The binder covers a surface on the gamma subunit of dissimilatory-type sulfite reductase from Lawsonia intracellularis, formed by parts of two helices, the loop between them and the C-terminal tail. All structures and outcomes described here are computed predictions, not measurements.

Target sequence: MAEVIYKGKNFEVDEDGFLLNFENWGPEWVDYVKESEGISEVTDAHRKIIEFLQDYYKKNGIAPMVRIISKNTGYKLKEIYEFFPSGPGKGACRMAGLPKPTGCV

Starting 94-residue minibinder: PSPRDSMRRFEREARRKLREALRDRGASDEDMDEADDEFDNLFRYVMREVEAIERRARGKSRREIERLVDALKNQATEVIEDMMEEIFEKMRRQ

Predicted structure:
Amino acid sequence: MAEVIYKGKNFEVDEDGFLLNFENWGPEWVDYVKESEGISEVTDAHRKIIEFLQDYYKKNGIAPMVRIISKNTGYKLKEIYEFFPSGPGKGACRMAGLPKPTGCV
Amino acid sequence: PSPRDSMRRFEREARRKLREALRDRGASDEDMDEADDEFDNLFRYVMREVEAIERRARGKSRREIERLVDALKNQATEVIEDMMEEIFEKMRRQ
Repeated sequence: MAEVIYKGKNFEVDEDGFLLNFENWGPEWVDYVKESEGISEVTDAHRKIIEFLQDYYKKNGIAPMVRIISKNTGYKLKEIYEFFPSGPGKGACRMAGLPKPTGCV
Repeated sequence: PSPRDSMRRFEREARRKLREALRDRGASDEDMDEADDEFDNLFRYVMREVEAIERRARGKSRREIERLVDALKNQATEVIEDMMEEIFEKMRRQ
């Protein structure tokens, strides 16, 4: 287990940098992941995808596949990868505070 | 049956239904090959998620494990339906 200290907040993370305790998720976590991924700005498009991911995970217990993200948010697959260059797993799910998905990390 | 066995059975039936639906609509061999490739990619991901569910099953009830597997099957079904609709739309344009 590792720990990230960012702007005065402590985050426990797994070996791949995914948040372990969702109750610690918030703007500082989003900003930390933005910086670590080299994303210049967290836009309304990013937030829409993050909110969808969080709601979907809460309801289903698993993260949605990128096609489901695309269908429900209206963004094309290409746009989702533009918003999150590390993809829906390492990029979007991590920023959303979800556990590491298997598959496309 | 194990989550893996259950999902493999689901995969076989889902592929059969996908191929039947496409052929009923007159899909070309090229469309069928593309659909098979996308289906294989989907189930490579799905089987990895089954493994994750099995690992997270430590201390969980059988009912909870079955719920997560069912959620994954429902997600896969939605993706397959989306794939079919894309192929049908391409066919309508031709």

The binder's second and third helices lie across target loop Gly61 to Met65, with target Arg67 and the target's tail (Pro101 to Val105) nearby. Residues belong to the binder unless marked as the target's. Each trial modifies the incumbent, the best design so far, and its substitutions are carried forward only where stated.

## Trial 1

E49L replaces a hydrogen-bond partner of target Thr102, A71V and L72Y enlarge residues against target Ile62, and E78R reverses a peripheral charge. The binder bearing them is predicted to underperform the incumbent by far. No reliable pose emerges; lost hydrogen bonding or crowding may be responsible.

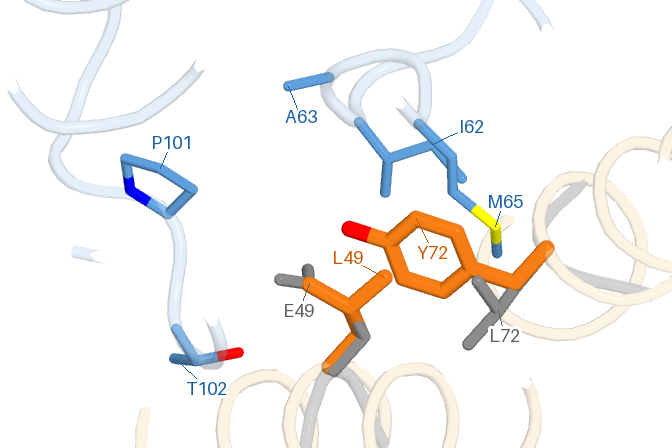
E49L and L72Y are overlaid on the incumbent's pose near target Thr102 and Ile62, with old side chains gray, new ones orange and target residues blue. These views use one predicted model apiece and draw its polar contacts as dashes; the text goes by what most predictions agree on, which may be fewer bonds.

## Trial 2

E38T removes a salt bridge to target Arg67, L68M alters packing on target Gly61, and R67D and E78D change marginal contacts. This form is predicted to grip the target far less tightly. Met68 reaches target Ile62, but Thr38 makes no steady contact and Asp82 also loses its salt bridge. Weaker pairing with target Arg67 may outweigh the added packing.

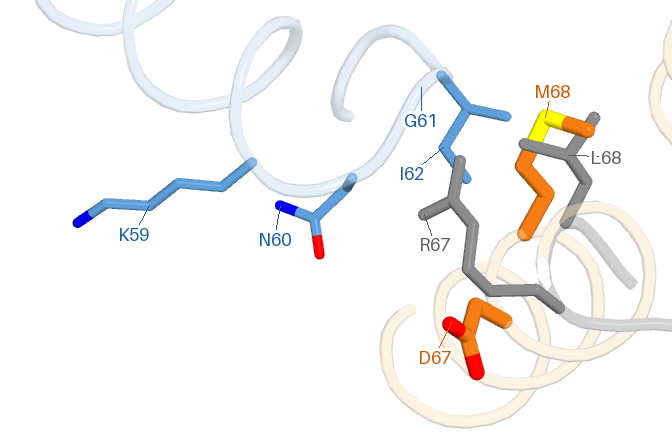
L68M and R67D are shown with target Lys59 to Ile62.

## Trial 3

Q75K replaces a glutamine that hydrogen-bonds to target Tyr56 and the backbone of target Ala63 and Met65. It comes with L68Y, against target Gly61, and the peripheral V46M and R56K. Predicted binding worsens sharply, with no dependable pose. Lysine cannot both donate and accept hydrogen bonds as an amide does, which may contribute.

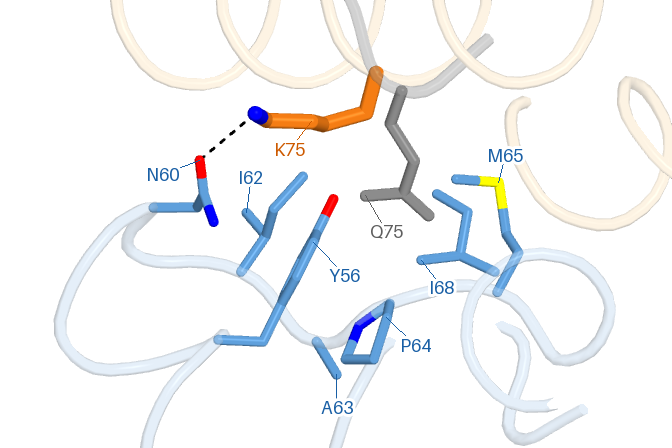
Q75K is shown with target Tyr56, Ala63 and Met65.

## Trial 4

Q75F makes that glutamine aromatic, A71L adds bulk against target Ile62, E38D shortens a partner of target Arg67, and R67Q alters the rim. The binder bearing them falls far below the incumbent in the predictions. Its placement is uncertain, plausibly because phenylalanine leaves the loop's polar groups unpaired.

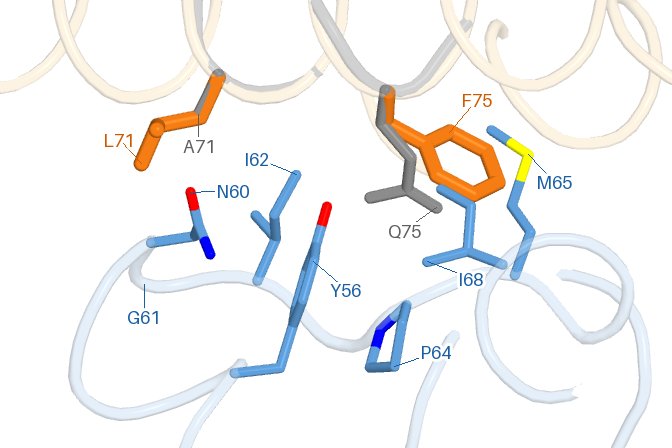
Q75F and A71L are overlaid on the incumbent's pose near target Tyr56 and Ile62.

## Trial 5

E38P removes an acid paired with target Arg67, A71G trims a contact with target Ile62, and V46K and M83K replace residues grazing target Met65 and Arg67. This form is expected to grip far less tightly. It cannot be placed reliably; proline and glycine may destabilize the helices, and the lysines may disturb nonpolar packing.

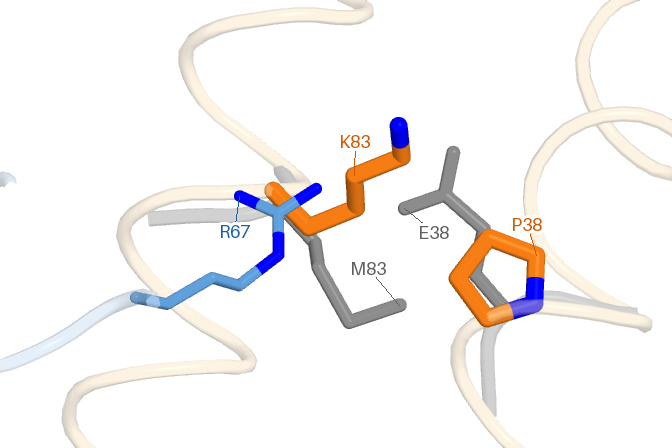
E38P and M83K are overlaid on the incumbent's pose beside target Arg67.

## Trial 6

Q75R replaces the loop-binding amide, V79I enlarges a contact with target Arg67 and Ile68, E38I removes a salt bridge, and R67T alters the rim. Computed binding worsens greatly. The pose is unresolved, though arginine may be too long for the glutamine's site.

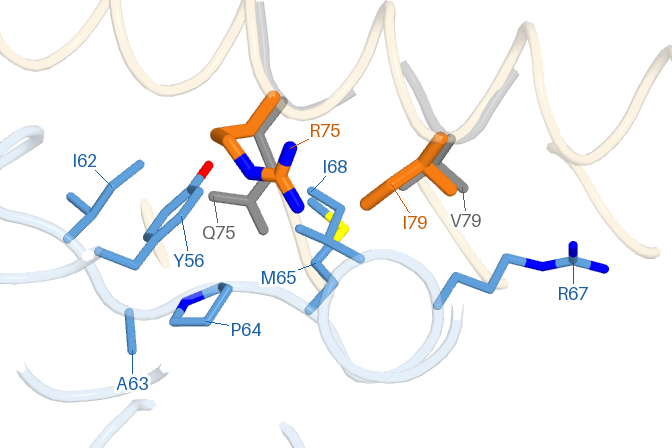
Q75R and V79I are overlaid on the incumbent's pose near target Met65, Arg67 and Ile68.

## Trial 7

E38Y and D82E change two salt-bridge partners of target Arg67, V79M changes a residue resting against it, and E78F replaces one grazing target Ile68. The binder bearing them is predicted to underperform the incumbent. Phe78 and Met79 pack around target Arg67 and Tyr38 hydrogen-bonds to it, but Glu82 has no steady contact. These contacts apparently do not repay the lost charge pairing.

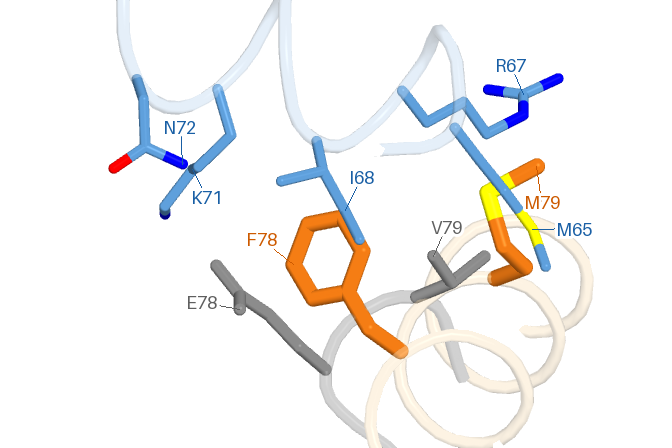
E78F and V79M are shown with target Met65, Arg67, Ile68 and Lys71.

## Trial 8

L68E and Q75E put acids at positions touching the target loop, V79Y enlarges a contact with target Arg67 and Ile68, and E78D shortens a peripheral acid. This form grips far less tightly in the model. No convincing pose results, perhaps because burying charge against the loop is costly.

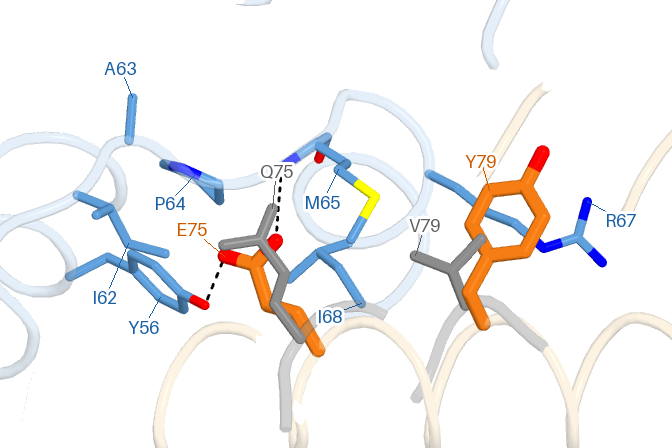
Q75E and V79Y are shown with target Tyr56, Met65 and Arg67.

## Trial 9

A52H, L72W, Q75F and V79Y introduce rings at positions touching target Thr102, Ile62, Met65 and Ile68, respectively. Predicted binding worsens severely. The binder has no clear placement, and the combined bulk may hold its helices off the surface.

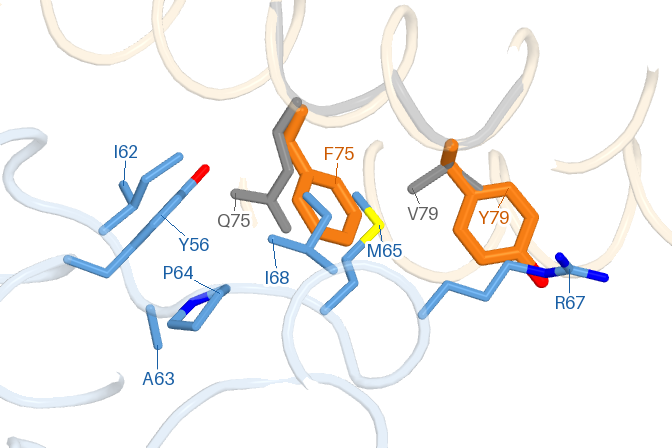
Q75F and V79Y are overlaid on the incumbent's pose near target Met65 and Ile68.

## Trial 10

E49Q neutralizes a partner of target Thr102, V79Y and E86W replace residues contacting target Arg67, and R67D reverses a rim charge. The binder bearing them is predicted to trail the incumbent by far. Without a trustworthy pose, crowding around target Arg67 is only one possible cause.

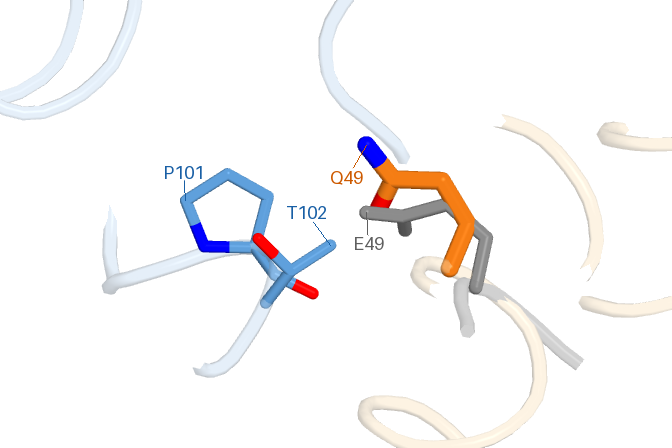
E49Q is shown with target Pro101 and Thr102.

## Trial 11

E86D shortens an acid paired with target Arg67, while R4Q, D37R and E64R change residues without steady target contacts. This form is predicted to grip more tightly and becomes the incumbent. Asp86 keeps the salt bridge, and Arg48, Ile53 and Val79 gain packing on target Thr102, Ile62 and Met65, respectively. The helices may settle differently, but no single substitution can be credited.

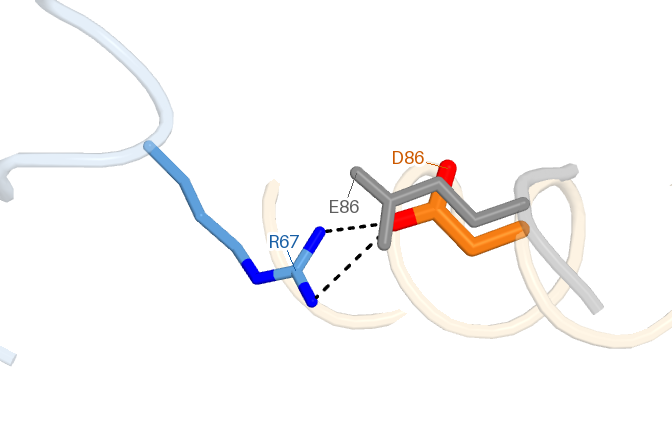
E86D is shown with target Arg67.

## Trial 12

E49A removes hydrogen bonds to target Thr102, I53V trims a contact with target Ile62, Q75E charges the loop-binding position, and A76M enlarges a residue grazing target Met65. Modelled binding worsens greatly. Ala49 only packs, and Val53 and Met76 lack steady contacts. Glu75 still bonds to target Tyr56 but not to the loop backbone, suggesting that the amide's donor group matters.

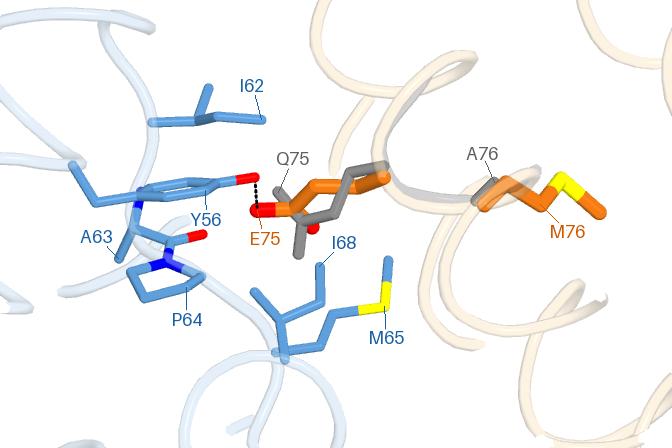
Q75E and A76M are shown with target Tyr56, Ala63 and Met65.

## Trial 13

L42V, Q75Y and V79Q all change residues touching target Met65, and E78T alters the periphery. The binder bearing them is computed to underperform the incumbent by a wide margin. No pose is well supported; disrupted packing and hydrogen bonding around that methionine may explain this.

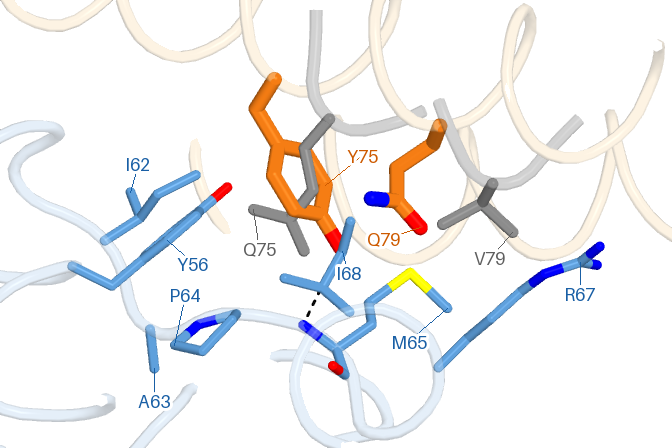
Q75Y and V79Q are shown with target Tyr56, Met65 and Arg67.

## Trial 14

Y45V shrinks a ring spanning target Met65 and the tail, L68S and L72V shrink contacts with target Gly61 and Ile62, and R56M changes a marginal neighbor. This form is expected to grip far less tightly. Val45 retains only target Met65, Ser68 loses contact, and Val72 merely brushes target Ile62. The smaller side chains probably leave the interface underpacked.

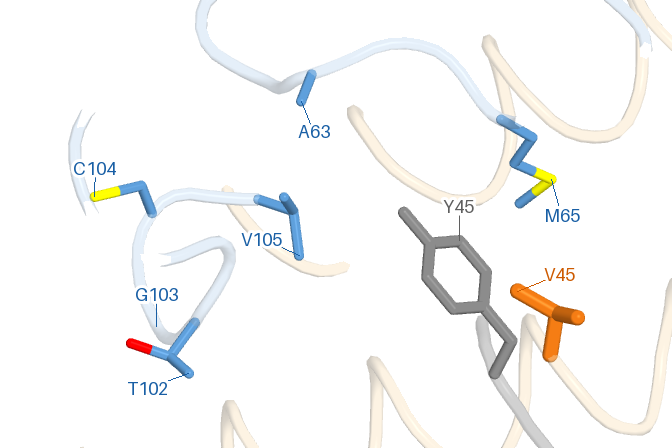
Y45V is shown with target Met65 and Gly103 to Val105.

## Trial 15

A71V enlarges a contact with target Ile62, V79S and D82S replace a packing residue and an acid at target Arg67, and T77I changes a residue without steady contact. Predicted binding improves, giving a new incumbent. Val71 touches target Asn60 and Ile62, and binder Arg67 hydrogen-bonds to the backbone of target Asn60. Both serines meet target Arg67, Ser82 through a hydrogen bond. A closer fit may offset the lost salt bridge.

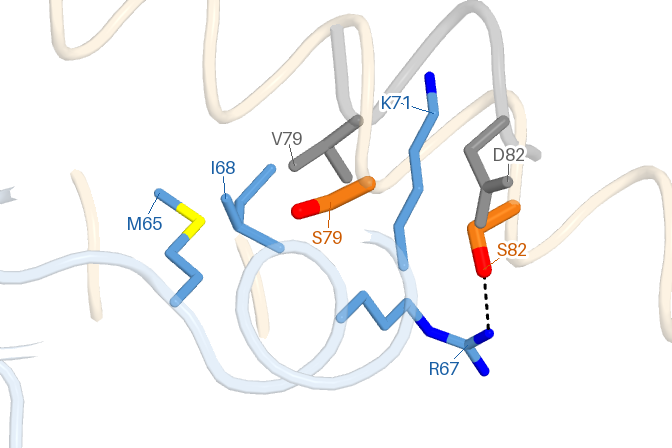
V79S and D82S are shown with target Arg67 and Ile68.

## Trial 16

E38Q neutralizes a partner of target Arg67, R48H changes a tail contact, R67G removes the bond to target Asn60, and A76R enlarges a residue near target Met65. The binder bearing them is predicted to perform about like the incumbent, which is retained. Gln38 hydrogen-bonds to target Arg67 and Arg76 rests on target Met65, while contacts with the tail diminish. Gains and losses may cancel.

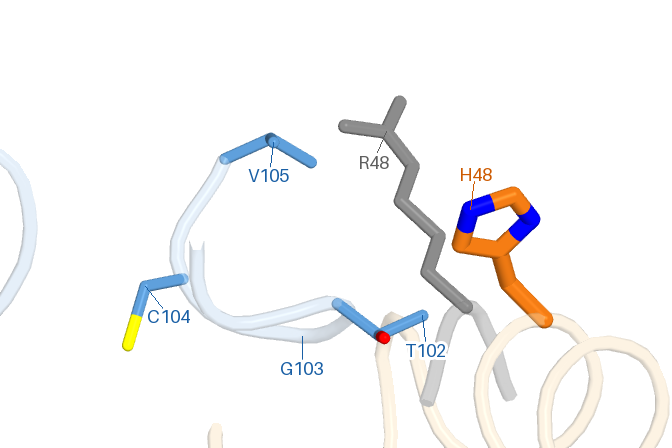
R48H is shown with target Thr102 to Val105.

## Trial 17

E38L and R67L remove polar contacts with target Arg67 and Asn60, L68F adds bulk at target Gly61, and A76D puts an acid near target Met65. This form is predicted to grip far less tightly. No reliable pose is found; lost polar pairing and a charge beside methionine may both contribute.

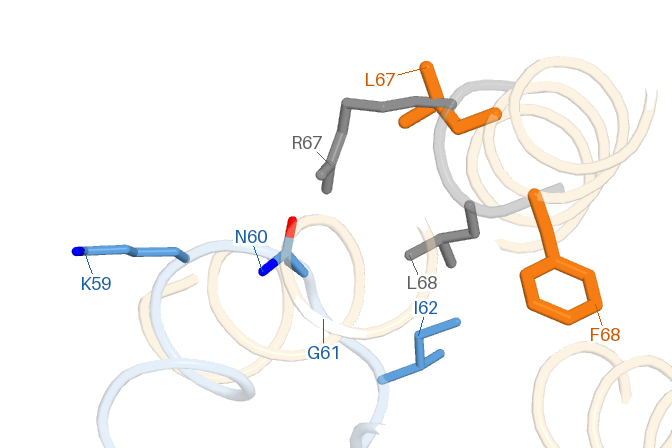
R67L and L68F are overlaid on the incumbent's pose near target Asn60 and Gly61.

## Final design and target preferences

The best design comes from trial 15 and is predicted to bind far better than the start. It carries R4Q, D37R, E64R, A71V, T77I, V79S, D82S and E86D.

Final sequence: PSPQDSMRRFEREARRKLREALRDRGASDEDMDEADREFDNLFRYVMREVEAIERRARGKSRRRIERLVDVLKNQAIESIESMMEDIFEKMRRQ

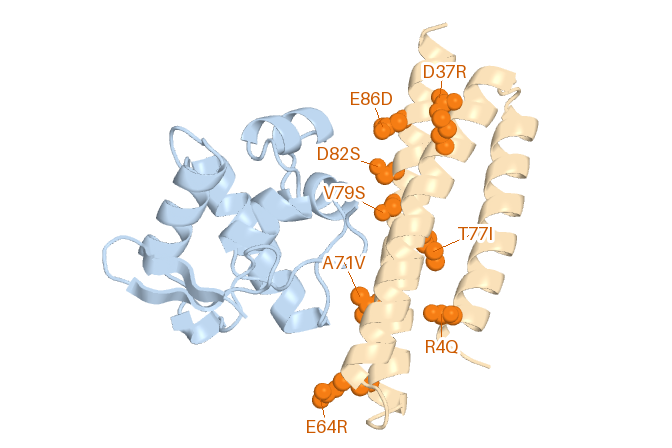
The final complex shows the target in pale blue and the binder in pale orange, with side chains that differ from the start as orange spheres.

Because substitutions come in groups, preferences at single positions remain inferences. The predictions favor glutamine at position 75, bonding to target Tyr56 and the loop backbone; every variant replacing it fares far worse. Around it they favor nonpolar packing, with Leu42 and Tyr45 on target Met65, and Leu68, Val71 and Leu72 along target Asn60 to Ile62. At the target's tail they favor Glu49 for backbone hydrogen bonds, supported by Tyr45, Arg48 and a small Ala52.

Target Arg67 is best served in the models by acids at positions 38 and 86 with serines at 79 and 82, although glutamine appears tolerable at 38. The predictions disfavor several bulky rings at once, charge at positions 68 or 75, shrinking Tyr45 and the loop-facing leucines together, and combinations likely to destabilize the helices.